An arginine, reaching out from a β-sheet among other basic side chains, marked the binding site on copper resistance protein C from Methylococcales. An 88-residue minibinder was modelled against this surface. Nothing was measured in a laboratory: every structure and every effect on binding was a prediction.

Target sequence: MATKRLLLFWLATLLPLWAQAHAILVEANPAPKSVIKVSEAPREIWLRFDAGVGERYLALAVIDRSRKKRVDAKDADRDFTDPSIVRASFKEPLQPGKYMVRYRVQSADTHIITGRFQFTVVEDDQ

Starting binder: QDYENVNLDIMLPIEGSDEAMVDITAFDEDGKLVAYTMAATLDENGKVISYKISPDPGYSASEIGEVDDELVEEIIEAVEEEYEKATA

Predicted structure:
């Protein structure tokens, strides 16, 4: 009886380790909820996940909500050397406004992970 | 209704699946964000035989615009066109 309970205890403690294989967004530029001066706005977006992501179920879109248009170049792809990083370029320099980022990736354990966040670009202080 | 700036990200089925995923972003006539995902089931010829469409999470009903039947038809046509390009 005690030996079987110890085995069940070990199995229960291992289950959370398997759940940690899900892709979770750990860093981005532009960062979630950030406010960026237009002169400092990047010409690309990148997202870093805590694990590698698949290349077929991969989407990254950036929407200018102020101008109601998509501003990424529809060129999202995994970084050539780091499969935990997804990049996309902007078609034009970002303008002051509110932006939504929307992403879809397939994690190493084959789950589809979606997420979204916003960032804001503002005029420089003049 | 007339939607502005309809944008689709189409992910065709991978090995072992008959389901395409489409991320939809647009703006409706009131300027509301339309953000939805479609799961579309394809037959062996790349025709959509059924679908489910769902709003993105985190929006209240008053914040998100609706998808009408004409937009659904546009999305389906785009999926079938993308399949045809990929298999040509």
């Amino acid at each position: 009886m005690a030996t079987k309970r110890l085995l069940l205890f070990w199995l229960a403690t291992l289950l959370p380790l398997w759940a940690q294989a899900h892709a979770i967004l750990v860093e981005a530029n532009p960062a979630p909820k950030s406010v960026i001066k237009v002169s400092e706005a990047p010409r690309e977006i990148w997202l870093r996940f805590d694990a590698g992501v698949g290349e077929r179920y991969l989407a990254l879109a950036v929407i200018d909500r102020s101008r109601k248009k998509r501003v990424d170049a529809k060129d999202a792809d995994r970084d050539f050397t780091d499969p935990s990083i997804v990049r996309a370029s902007f078609k034009e320099p970002l303008q002051p406004g509110k932006y939504m980022v929307r992403y879809r990736v397939q994690s190493a354990d084959t789950h589809i992970i979606t997420g979204r966040f916003q960032f804001t670009v503002v005029e420089d202080d003049q | 209704q007339d939607y502005e700036n309809v944008n689709l990200d189409i992910m065709l089925p991978i090995e072992g699946s008959d389901e395409a995923m489409v991320d939809i972003t647009a703006f409706d006539e009131d300027g509301k964000l339309v953000a939805y995902t479609m799961a579309a089931t394809l037959d062996e010829n790349g025709k959509v035989i059924s679908y489910k469409i769902s709003p993105d999470p985190g929006y209240s009903a008053s914040e998100i615009g609706e998808v009408d039947d004409e937009l659904v038809e546009e999305i389906i046509e785009a999926v079938e066109e993308e399949y045809e390009k990929a298999t040509a």

That arginine, R102, shared the target's strands with R70, R104 and R116 and with the nonpolar A59, I63 and M100, while Y57 lay in a neighboring loop. Each trial mutated the best design so far, called the baseline, and was compared with it.

## Trial 1: F27E

F27E put a carboxylate on the binder's second strand, where a ring had rested against target I63 and K68. The calculation strongly disfavored it. No reliable binding arrangement emerged, suggesting that a negative charge near lysine could not replace the ring's nonpolar contact.

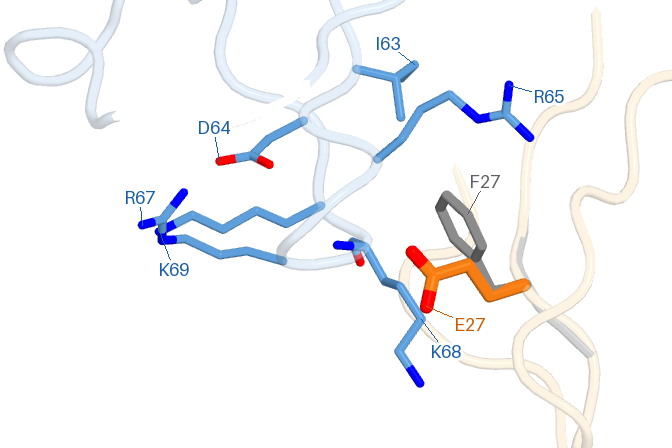
F27E laid onto the baseline pose, with the old side chain gray, the new one orange, and target I63, D64, R65, R67, K68 and K69 blue. Throughout, dashed lines are the polar contacts of just the one model drawn; the text goes by what most predictions agree on, which may be fewer bonds.

## Trial 2: M11Q

On the binder's first strand, M11 lay against target Y57, A59 and R104. M11Q was disfavored. Glutamine still touched Y57 and hydrogen-bonded to its backbone, but lost A59 and R104, so the polar amide probably filled this space less well than methionine.

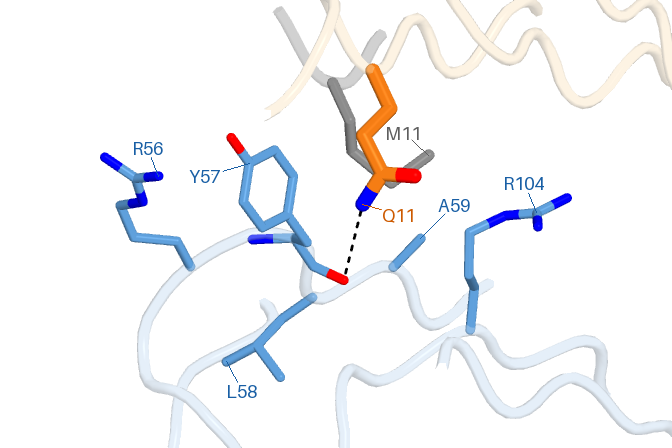
M11Q beside target R56, Y57, L58, A59 and R104.

## Trial 3: N5M and M21F

N5M replaced a binder loop residue that touched target K69 and hydrogen-bonded to the K68 backbone, while M21F changed a second-strand contact with target Y57. The calculation disfavored the pair. Neither new side chain held a steady contact, and the binder shifted, breaking its D9 salt bridge to target R70. Either mutation could have been responsible.

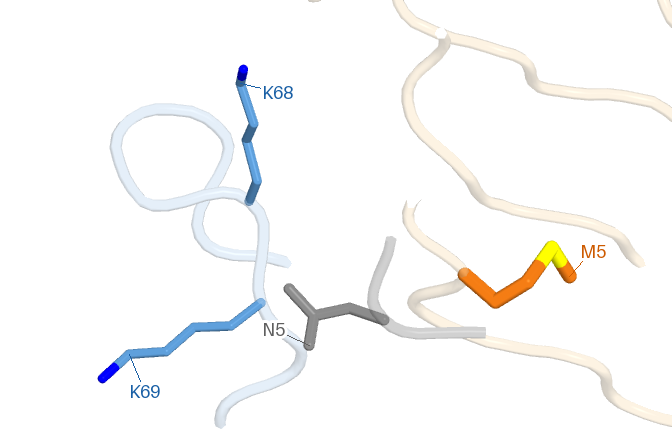
N5M near target K68 and K69.

## Trial 4: T25R and F27I

T25R and F27I altered second-strand residues that both touched target I63; the threonine also hydrogen-bonded to target R102, and the ring met K68. This combination was heavily disfavored. The binder adopted a different pose, with neither new residue steadily engaged. Charge repulsion and loss of the ring were both plausible causes.

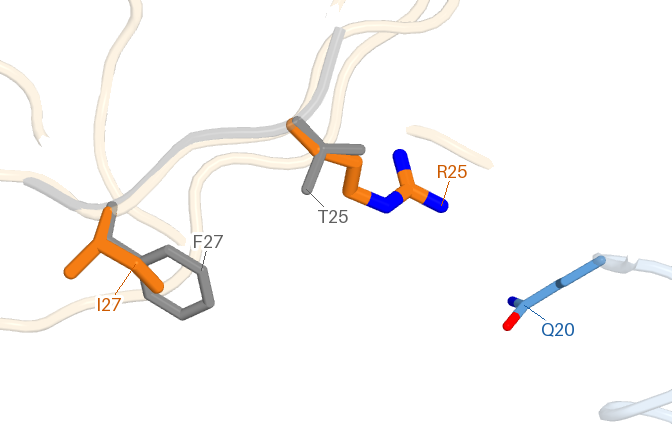
T25R and F27I, with the old binder laid onto the new pose and target Q20 drawn.

## Trial 5: F27L and A35Q

F27L exchanged the ring over target I63 and K68 for leucine, and A35Q enlarged a third-strand residue that grazed target R102. The variant was disfavored. It docked differently, leaving both positions without lasting contacts. Leucine may have been a poor substitute for a flat ring, though the glutamine could also have been to blame.

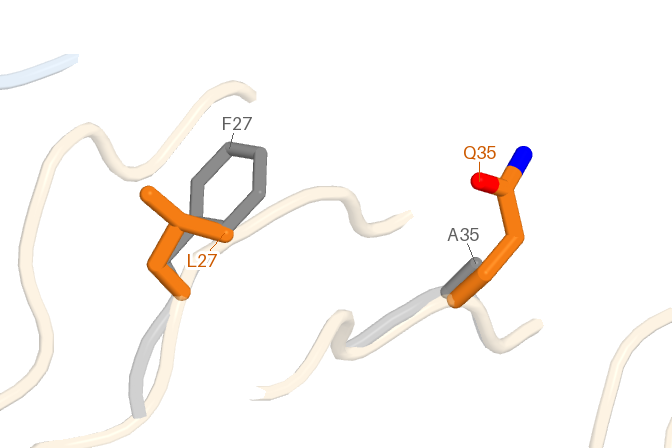
F27L and A35Q, with the old binder laid onto the new pose and no target residue close enough to draw.

## Trial 6: D56T

D56T neutralized a binder loop residue that formed a salt bridge with target R102. The calculation disfavored the change. Threonine found no steady partner and the pose changed, implying that the charge pair had helped to position the binder.

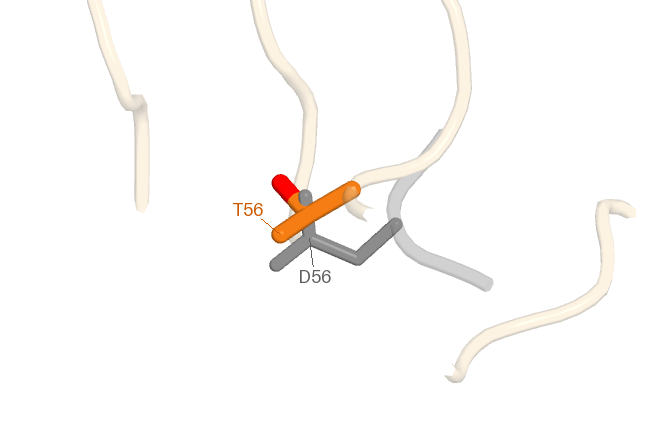
D56T, with the old binder laid onto the new pose and no target residue within drawing range.

## Trial 7: A35M and D56E

A35M and D56E lengthened two binder side chains near target R102, which the alanine had only brushed and the aspartate had held in a salt bridge. The pair was favored and became the new baseline.

Binder M35 now lay against R102, and E56 bridged target R102 and R116. Binder Y59 gained a hydrogen bond to R116, while T25 lost its bond to R102. Longer reach probably helped, since arginine offers both a charged tip and a hydrocarbon stem, but neither mutation could be credited alone.

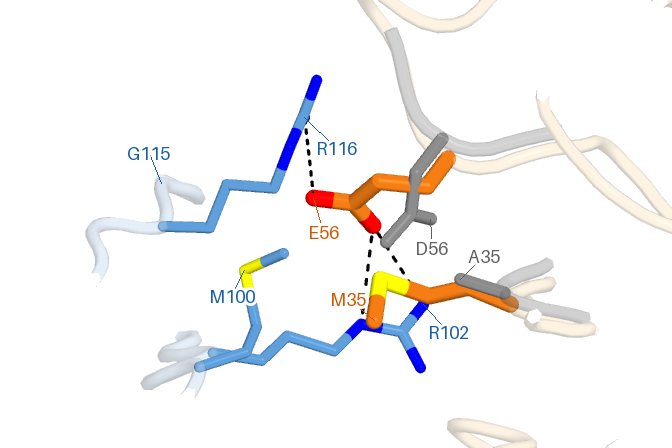
A35M and D56E with target M100, R102, G115 and R116.

## Trial 8: N7D

N7D added a charge to a first-strand residue that leaned on target R70. The calculation was indifferent, so asparagine stayed. Aspartate formed salt bridges with target R70 and K74, while binder E19 lost a backbone hydrogen bond to target Y57. The new charge pairs may only have offset that loss and the cost of shedding water.

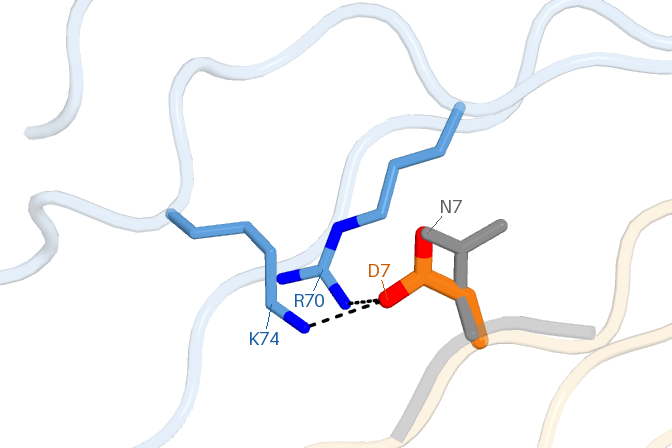
N7D with target R70 and K74.

## Trial 9: S17V and D23E

S17V changed a binder loop residue that skimmed target Y57, and D23E extended the second-strand acid paired with target R102 and R104. Together they were strongly disfavored. Glutamate touched both arginines but kept its salt bridge only to R104, and valine grazed target T110 and I112. Contacts with target R56, Y57 and A59 were lost, perhaps because the longer acid displaced the sheet, although its effect was not isolated.

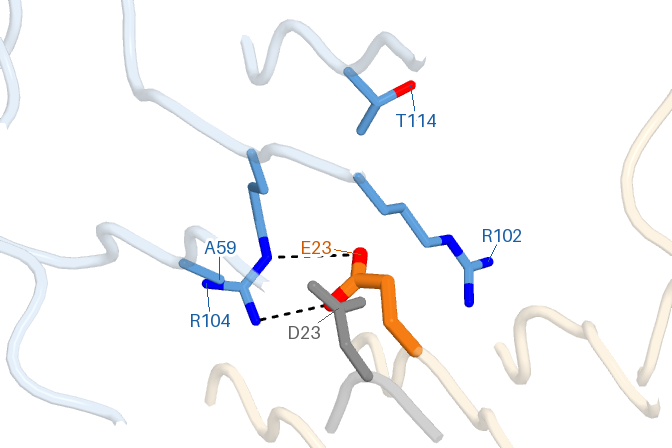
D23E with target A59, R102, R104 and T114.

## Trial 10: I24R

Binder I24, on the second strand, met target R102 through a backbone hydrogen bond. I24R was disfavored by a wide margin. That bond survived, but binder E56 and P57 lost some contact with target R116. The new arginine may have disturbed the binder's own packing or brought unwelcome positive charge toward the site.

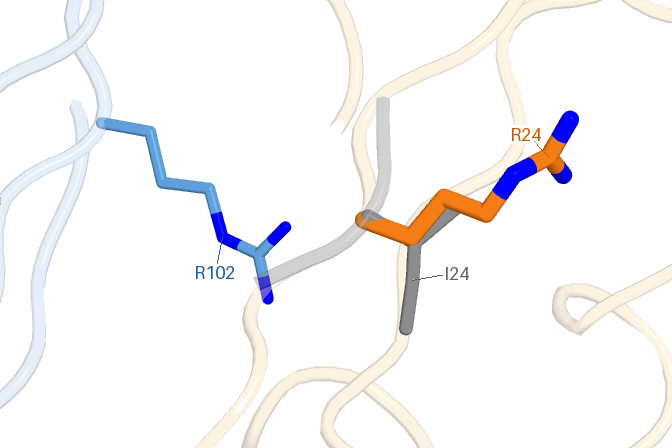
I24R beside target R102.

## Trial 11: G58Q

G58Q added a side chain to a binder loop glycine in marginal contact with target R116. The calculation disfavored it. Glutamine made no firmer contact, and binder Y59 lost its hydrogen bond to R116. The loop possibly relied on glycine's backbone freedom.

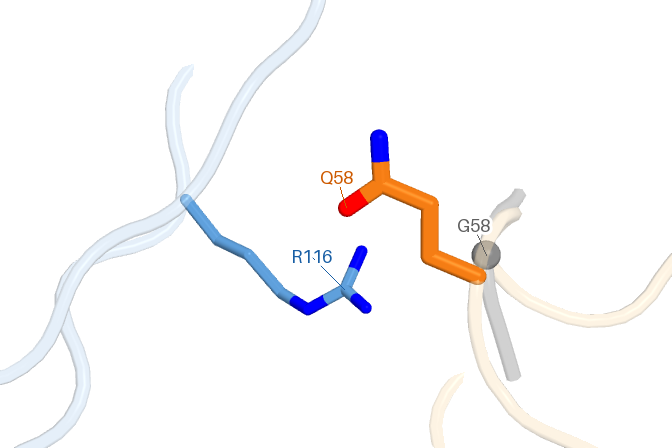
G58Q beside target R116.

## Trial 12: M21Q and D23E

M21Q made a binder contact with target Y57 polar, while D23E again lengthened the acid at target R102 and R104. This variant was strongly disfavored. Glutamate kept its salt bridges, but glutamine left Y57, and contacts with target R56 and A59 disappeared. Both D23E variants shared those last losses, hinting that the acid's length mattered, though each carried another mutation.

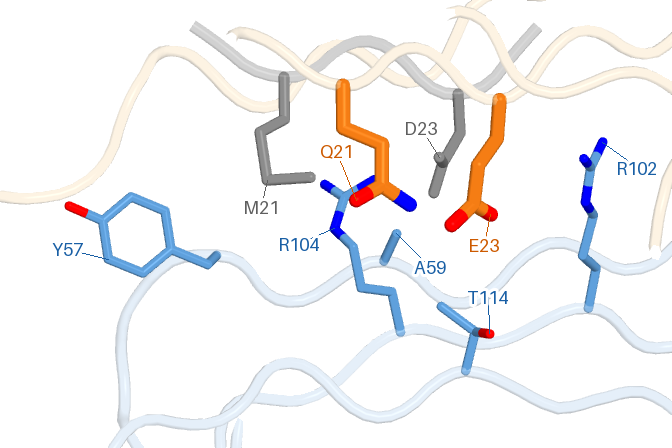
M21Q and D23E with target Y57, A59, R102, R104 and T114.

## Trial 13: F27H and Y36F

F27H placed a smaller, polar ring at the contact with target I63 and K68. Y36F removed a hydroxyl from a third-strand residue with a backbone hydrogen bond to target R102. The calculation heavily disfavored the pair and could not place the binder with confidence. The resemblance to F27E pointed toward position 27, without clearing Y36F.

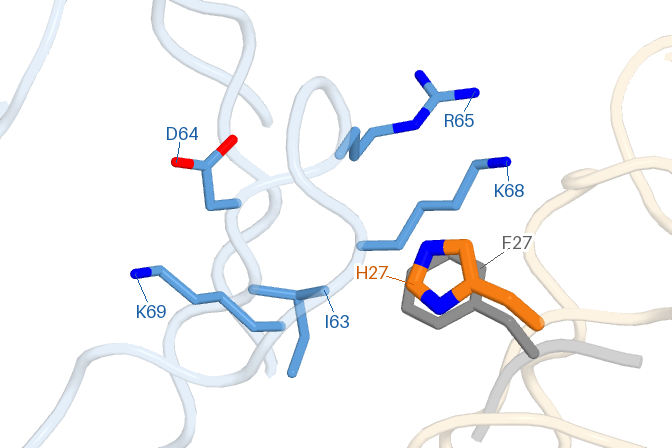
F27H with target I63, D64, R65, K68 and K69.

## Trial 14: E4V

Near the binder's N-terminus, E4 scarcely reached target K68. E4V was neither favored nor disfavored, and was not kept. Valine made no steady contact, consistent with a peripheral position that contributed little.

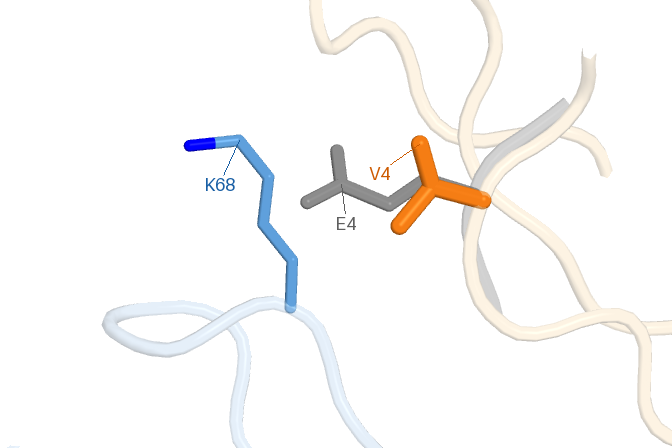
E4V near target K68.

## Trial 15: I14D and M35F

I14D changed a binder loop residue nestled against target R56 and Y57, and M35F replaced the methionine on target R102. The combination was strongly disfavored. Yet aspartate added a salt bridge to R56, and phenylalanine reached target M100, R102 and R116. Apart from a lost backbone hydrogen bond between binder P57 and target R116, the contacts offered little explanation.

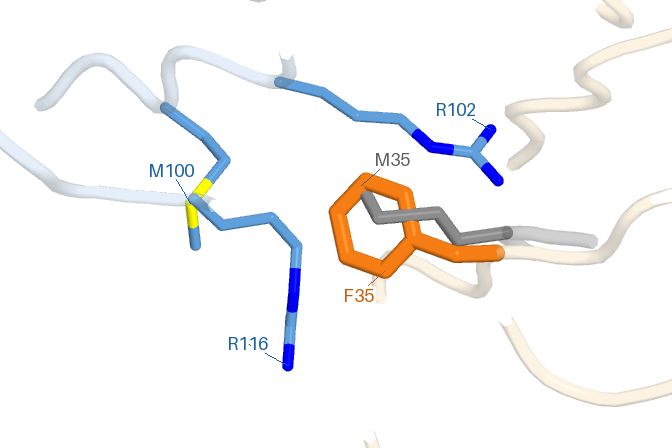
M35F with target M100, R102 and R116.

## Trial 16: T25D

T25D introduced an acid on the binder's second strand, where threonine touched target I63. The calculation favored it, and it joined the baseline. Aspartate retained the I63 contact and formed a salt bridge with target R70. Binder N7 also engaged target K74 and binder L33 reached I63, although binder L8 and Y59 lost hydrogen bonds. A short acid apparently supplied a complementary charge without sacrificing packing.

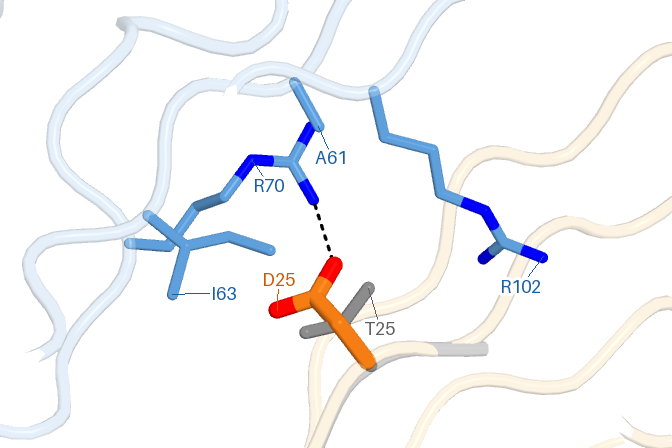
T25D with target A61, I63, R70 and R102.

## Trial 17: D23Q

D23Q swapped the binder acid bridging target R102 and R104 for a longer, neutral amide. It was strongly disfavored. Glutamine merely touched R102, and binder M11 lost target L58 and A59. Binder D25 picked up a salt bridge to R102, but this seemingly could not replace a short acid serving both arginines.

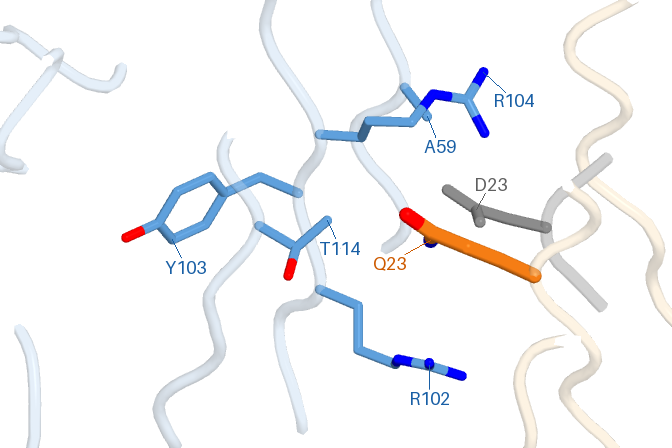
D23Q with target A59, R102, Y103, R104 and T114.

## The resulting design

The best design came from trial 16 and carried T25D, A35M and D56E. The calculation strongly favored it over the starting binder and predicted its interface with confidence.

Final binder: QDYENVNLDIMLPIEGSDEAMVDIDAFDEDGKLVMYTMAATLDENGKVISYKISPEPGYSASEIGEVDDELVEEIIEAVEEEYEKATA

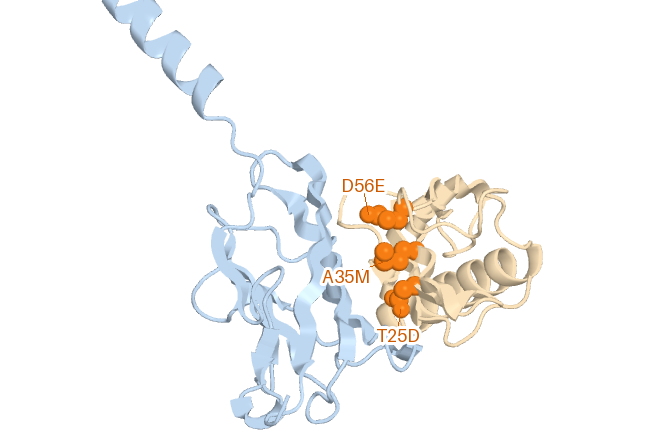
The final complex, with the target pale blue, the binder pale orange, and the side chains changed by T25D, A35M and D56E as orange spheres.

The predictions favored a binder that met the target's arginines with precisely placed acids: D23 at target R102 and R104, D25 at target R70, and E56 at target R102 and R116. The glutamate was favored together with a flexible methionine at binder position 35. Around these charges, the preferred binder kept nonpolar contacts, with F27 on target I63 and K68, and with M11, I14 and M21 around target Y57. Support for I14 and M21 came only from paired mutations.

The predictions argued against neutralizing binder positions 23 or 56, making 11 or 27 polar, putting arginine at 24, or replacing G58 with glutamine. Every variant that lengthened residue 23 or gave up F27 also fared worse. Extra salt bridges did not guarantee better predicted binding: this basic surface favored acids of suitable reach, with the surrounding nonpolar packing intact.